# Side chain by side chain: a minibinder for a sigma factor

The target was an RNA polymerase ECF-type sigma factor from Paenibacillus.

Target sequence: MDLSEKAELARKGDKQAFVSLIHTIQKSLYVIARSIVKNNEDSADAMQETITKAFTSIHTLKEPAYFKTWIIRILINECNQMNRKKKRVSLLPYDLRKTSYQDEYEQVELFEVIDELDEQLQTIVTLFYIEDMAIKDISKVLEISEGTVKSRLFRARKLLSELMLGEGEDKYELS

Starting binder: MREMLERLSKRFRLYVKSDFDALFKFIFAIRRLLKKKPNVTEEEVIKLIEKYIKNPEERKILIKVFKEEWKRYMQ

Backbone model:
Amino acid sequence: MDLSEKAELARKGDKQAFVSLIHTIQKSLYVIARSIVKNNEDSADAMQETITKAFTSIHTLKEPAYFKTWIIRILINECNQMNRKKKRVSLLPYDLRKTSYQDEYEQVELFEVIDELDEQLQTIVTLFYIEDMAIKDISKVLEISEGTVKSRLFRARKLLSELMLGEGEDKYELS
Amino acid sequence: MREMLERLSKRFRLYVKSDFDALFKFIFAIRRLLKKKPNVTEEEVIKLIEKYIKNPEERKILIKVFKEEWKRYMQ
């Protein structure tokens, strides 16, 4: 059963279809959240809020085929709201509830590359290169022009060449 | 396996002239597949090359280069 079929069932109230739909995309949602809120705990919180809102509002989804873009839009809004709250009330001591949680296995050559990018580029790279979203859809979920998406991708290509292929200037001169 | 795929990515860069976006999407797709399972199959990598590399001449070269790297790795 594909994503669109599960989304149609979930839209009509099928709770098991909704759970299955979330399980299918939850890794994608986590990767996107991580690119915005920068830590595992906030990413999990954003995911939880996104799932809750999606459950209560999936009946408003006009086209089941747009489910992925629709839920990513909700996720990005949650992440942005979370970041705004932290900027406003950032008086808590840094390490009050911190645990030395080290996720050292398989953790994340993916996040290591993304974390090296300018913050402005991290979400665009995640949506375009990792989640394979079209520029048009990225423009919609981030509420920026397609021109802005394209210009950020132009910058990202140069940085990705350096970070992932290991040779900036030599390869630049050879091509 | 990760080392082989990194060498492959650098070799692919030499042959992909027309669409670097496709190359990076392929690289990220491979990294994502490796997170699902520790070893990928030859067929899975070829399918990803075919999915992302649309220029037929570049695709043929990349599959050939991949098969050479795969043969070395499996020995």

Nothing here was measured in an experiment: all structures and binding effects are computational predictions.

## 1. D to M at position 21

Against the starting design, the first reference, D to M at position 21 was predicted to make a far poorer binder. On the binder's second helix, D21 had rested against target F128, Y129 and R157, with a hydrogen bond to Y129 and a salt bridge to R157. Uncharged methionine could replace neither bond, which may explain why the variant had no reliable placement.

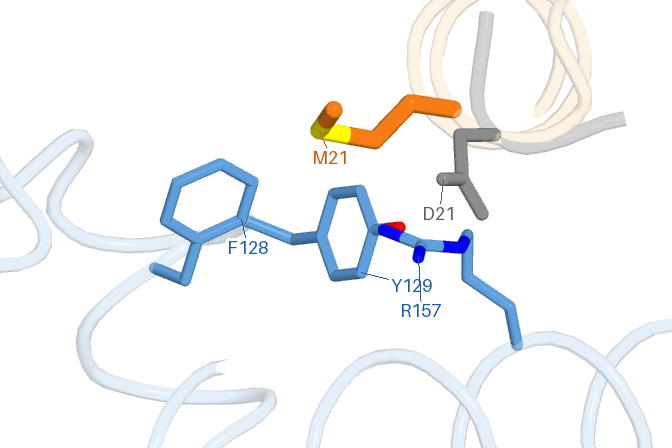
D to M at position 21, with the old side chain gray, the new one orange, and target F128, Y129 and R157 blue. In every panel, a dashed line is a polar contact in that particular model; the text counts only contacts that most of the models share.

## 2. K to E at position 10

K to E at position 10 left predicted binding about the same, so the reference stood. K10, on the binder's first helix, had only grazed target L165, and glutamate made no lasting contact. Charge apparently mattered little here.

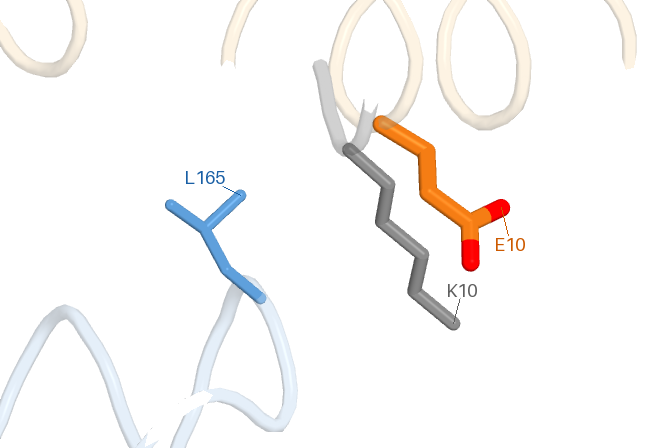
K to E at position 10, beside target L165.

## 3. D to Q at position 21

With D to Q at position 21, modelled engagement of the target waned, and the change was dropped. Glutamine can form hydrogen bonds, yet the variant's position on the target was uncertain. Polarity alone seemed unable to replace the charge pairing with target R157.

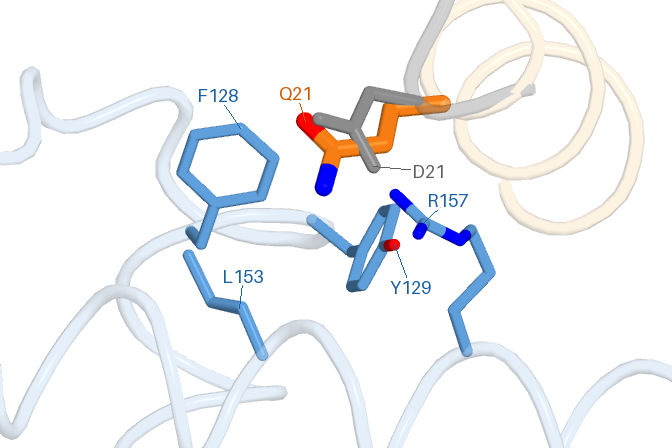
D to Q at position 21, with target F128, Y129 and R157.

## 4. R to S at position 2

As for R to S at position 2, the variant was expected to bind much like the reference, which stayed. The binder's first helix lost its salt bridge to target E109, and binder D21 stopped packing against target R157. Neither contact appeared essential.

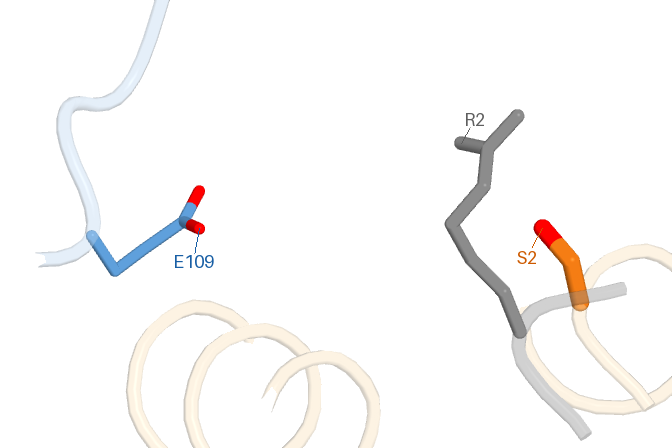
R to S at position 2, near target E109.

## 5. F to G at position 28

Compared with the reference, F to G at position 28 was predicted to give a much poorer binder and was discarded. From the binder's second helix, F28 had nestled among target L110, V125, Y129, I130, L160 and M164. With glycine, no convincing complex emerged. Removing the ring probably emptied this hydrophobic pocket, and glycine may also have loosened the helix.

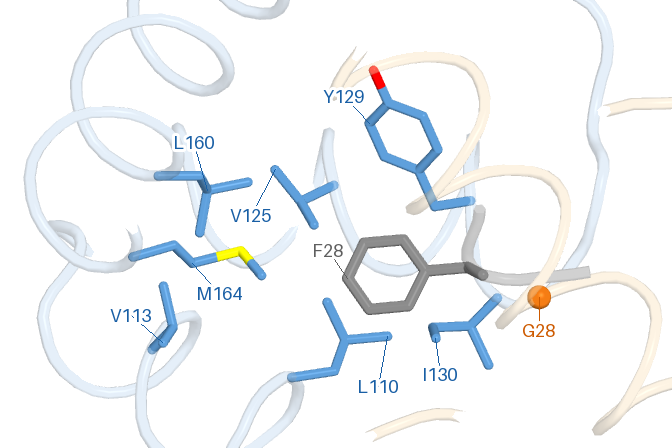
F to G at position 28, among target L110, V125, Y129, I130, L160 and M164.

## 6. K to S at position 35

K to S at position 35 strengthened predicted binding, and the variant became the reference. The lysine, on the binder's second helix, had only brushed target E106, Q107 and V108. Serine settled against Q107, while binder R31 gained a hydrogen bond to the backbone of target E109. The shorter side chain may have allowed a closer fit.

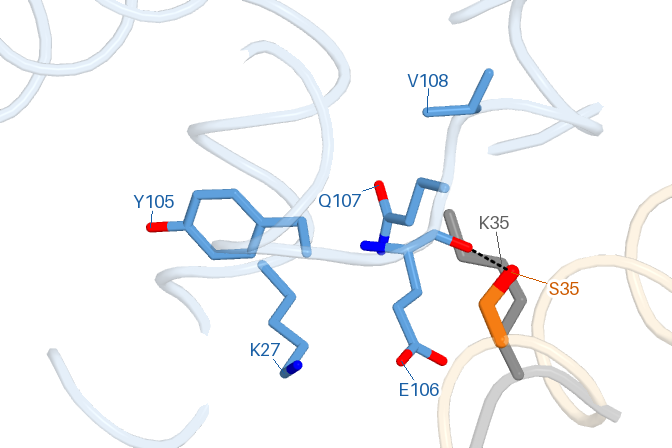
K to S at position 35, beside target E106, Q107 and V108.

## 7. L to I at position 34

After L to I at position 34, computed engagement persisted roughly unchanged, and leucine stayed. Isoleucine reached from the second helix to target E109, where leucine had made no stable contact, but binder F28 lost touch with target I114. Gain and loss may have cancelled.

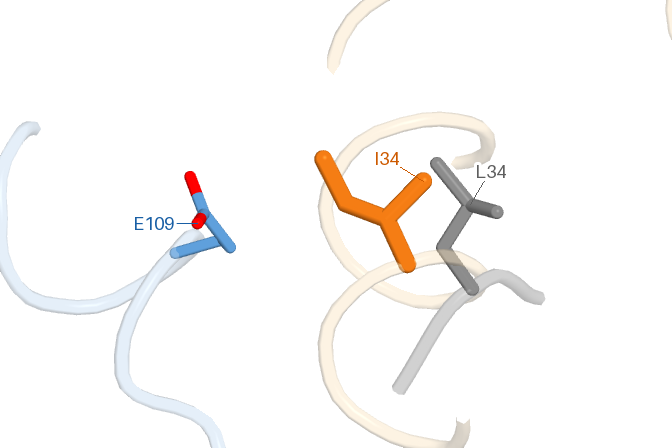
L to I at position 34, near target E109.

## 8. Positions 2, 13, 28 and 52

With R to K at position 2, R to P at position 13, F to R at position 28 and Y to D at position 52, the binder was predicted to hold the target far more loosely. It could not be placed reliably, and nothing was kept.

Arginine at 28 would put a charge into the hydrophobic pocket, while proline could distort the first helix where R13 had met target L165. Either was plausible, but neither was tested alone.

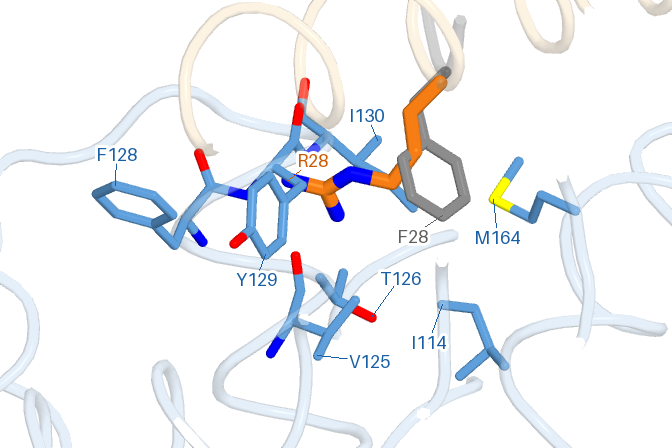
F to R at position 28, laid onto the earlier design's pose, with target V125, Y129, I130 and M164.

## 9. Positions 20, 21, 31 and 52

Against the reference, F to N at position 20, D to Q at position 21, R to L at position 31 and Y to K at position 52 were predicted to leave a far poorer binder. The complex was uncertain, and the set was dropped.

Glutamine at 21 had already hurt alone, and leucine's side chain could not reproduce the hydrogen bond from binder R31 to target E109. Each change's share remained unknown.

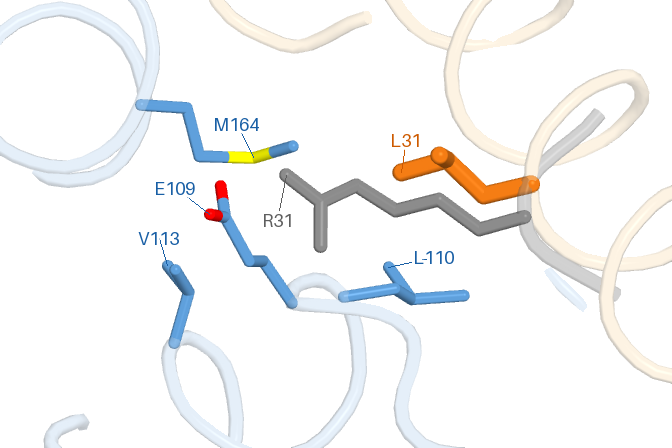
R to L at position 31, with target E109, L110, V113 and M164.

## 10. R to M at position 13

R to M at position 13 weakened modelled binding, so arginine stayed. Both side chains lay against target L165 from the first helix, and binder L14 even gained contact with target L174. The contacts did not explain the decline.

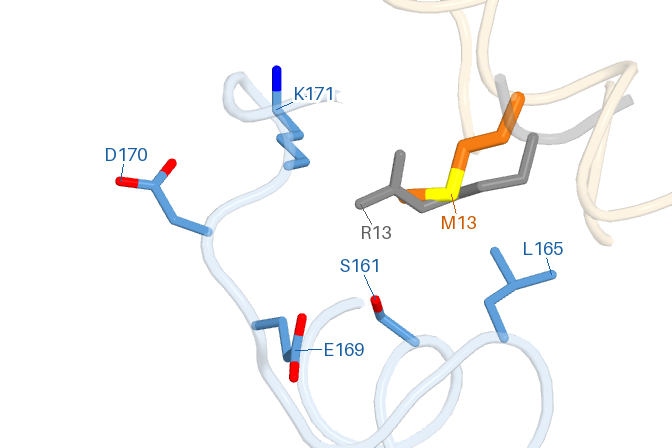
R to M at position 13, near target L165, E169 and D170.

## 11. Positions 21, 25, 35 and 52

With D to V at position 21, K to L at position 25, S to E at position 35 and Y to N at position 52, predicted engagement waned sharply. No dependable binding arrangement appeared, and the reference stood.

Binder D21 and K25 had formed salt bridges with target R157 and D132, respectively, which valine and leucine cannot do. Losing the helpful serine could also have contributed.

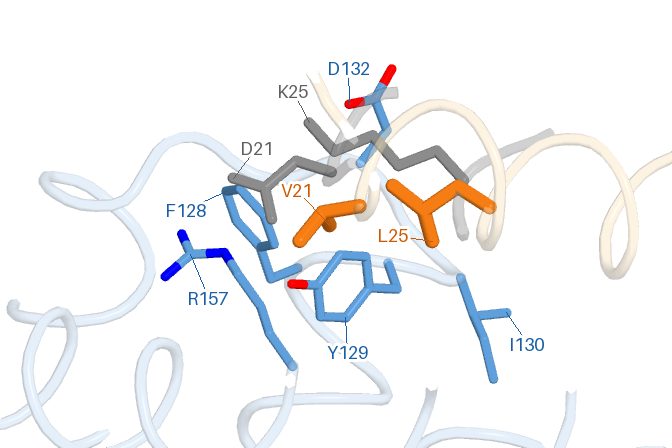
K to L at position 25 and D to V at position 21, laid onto the earlier design's pose, with target Y129, D132 and R157.

## 12. F to L at position 20

As for F to L at position 20, the variant was expected to bind more tightly and became the reference. Phenylalanine, on the second helix, had made no consistent contact, whereas leucine packed against target R157. The smaller side chain perhaps fitted better along that arginine's hydrocarbon stem.

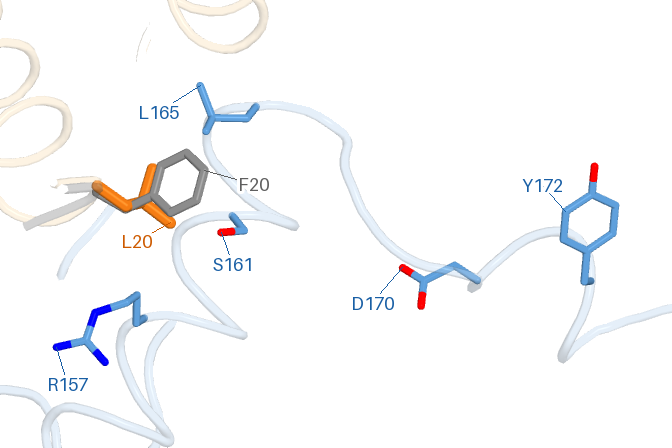
F to L at position 20, with target R157, S161 and L165.

## 13. Positions 26, 27, 36 and 42

Against the reference, F to L at position 26, I to L at position 27, K to S at position 36 and E to A at position 42 were predicted to make a better binder. All four were carried forward.

Binder L27 kept isoleucine's contact with target M164, S36 grazed target K27, and positions 26 and 42 still made no sustained contact. Elsewhere, binder M1 and L5 met target E109 as R2 lost its contact and salt bridge there, and binder F28 gained target L110. No single change could be credited.

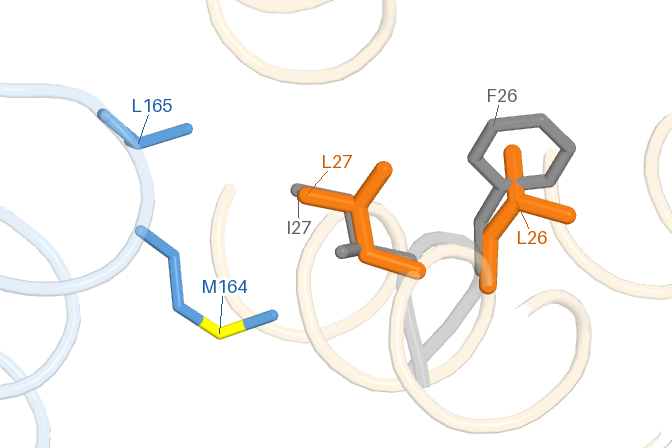
I to L at position 27 and F to L at position 26, with target M164 and L165.

## 14. Positions 9, 21, 24 and 35

Together, S to T at position 9, D to P at position 21, F to I at position 24 and S to K at position 35 greatly weakened predicted binding. The variant lacked a trustworthy placement and was set aside.

Binder F24 had lain against target Y129, L160, S161, M164 and L165, a surface isoleucine might cover poorly. Proline also removed the charge at 21, and lysine reversed an earlier gain, leaving several possible causes.

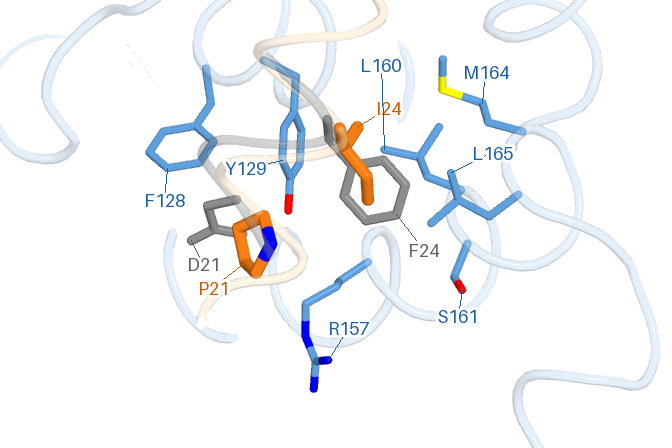
F to I at position 24 and D to P at position 21, with target Y129, R157, L160 and M164.

## 15. Positions 24, 25, 28 and 42

With F to I at position 24, K to L at position 25, F to I at position 28 and A to P at position 42, computed engagement fell steeply. No credible complex formed, and the reference held.

Both rings facing target Y129, L160 and M164 were gone, along with the charge that had paired with target D132. Proline may also have disturbed the binder's third helix, but these effects could not be separated.

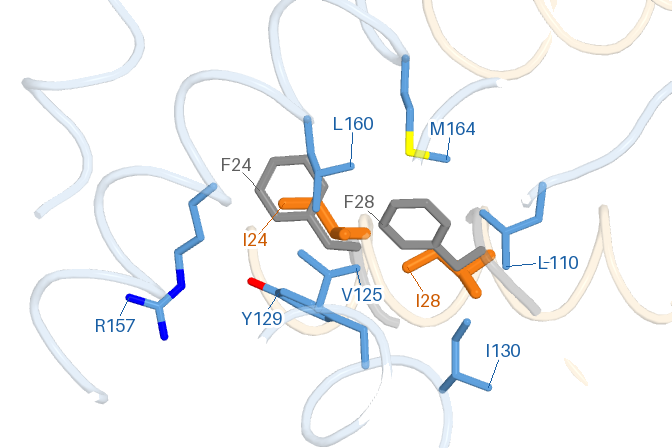
F to I at positions 28 and 24, among target V125, Y129, L160 and M164.

## 16. D to L at position 21

As for D to L at position 21, the variant was predicted to bind far more loosely and was not kept. Its placement was unresolved. Leucine roughly shares aspartate's shape, suggesting that the polar bonds to target Y129 and R157 mattered more than filling space.

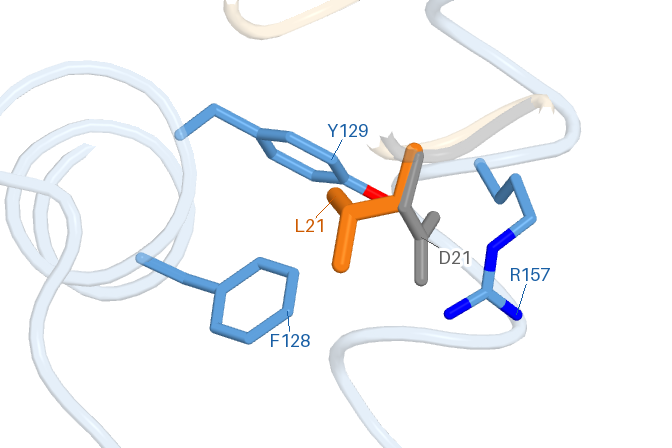
D to L at position 21, laid onto the earlier design's pose, with target F128, Y129 and R157.

## What this target wants

The best design came from trial 13 and included the changes from trials 6 and 12. It had a confidently modelled interface and was predicted to bind far better than the start.

Final binder: MREMLERLSKRFRLYVKSDLDALFKLLFAIRRLLSSKPNVTAEEVIKLIEKYIKNPEERKILIKVFKEEWKRYMQ

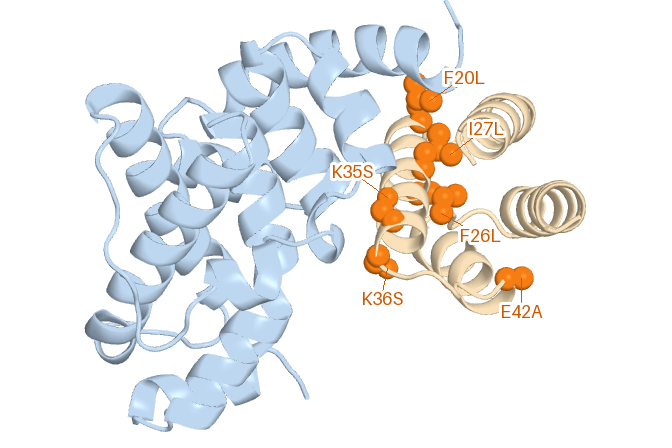
The final complex, with the target pale blue, the binder pale orange, and side chains that differ from the start as orange spheres.

The predictions favored an interface carried by the binder's second helix, with aromatic F24 and F28 against the hydrophobic surface around target Y129, L160 and M164. Complementary charges flanked them: binder D21 with target R157, binder K25 with target D132, and binder R32 with target E131. Single changes supported D21 and F28, while the case for the others rested on contacts or combined changes.

At the edges, the predictions favored leucine at binder position 20, although its contact with target R157 did not persist in the final model, a small serine at 35, and arginine over methionine at 13. They argued against a neutral residue at 21 or glycine at 28 and, less directly, against a buried charge, smaller replacements for the two rings, or proline within a helix.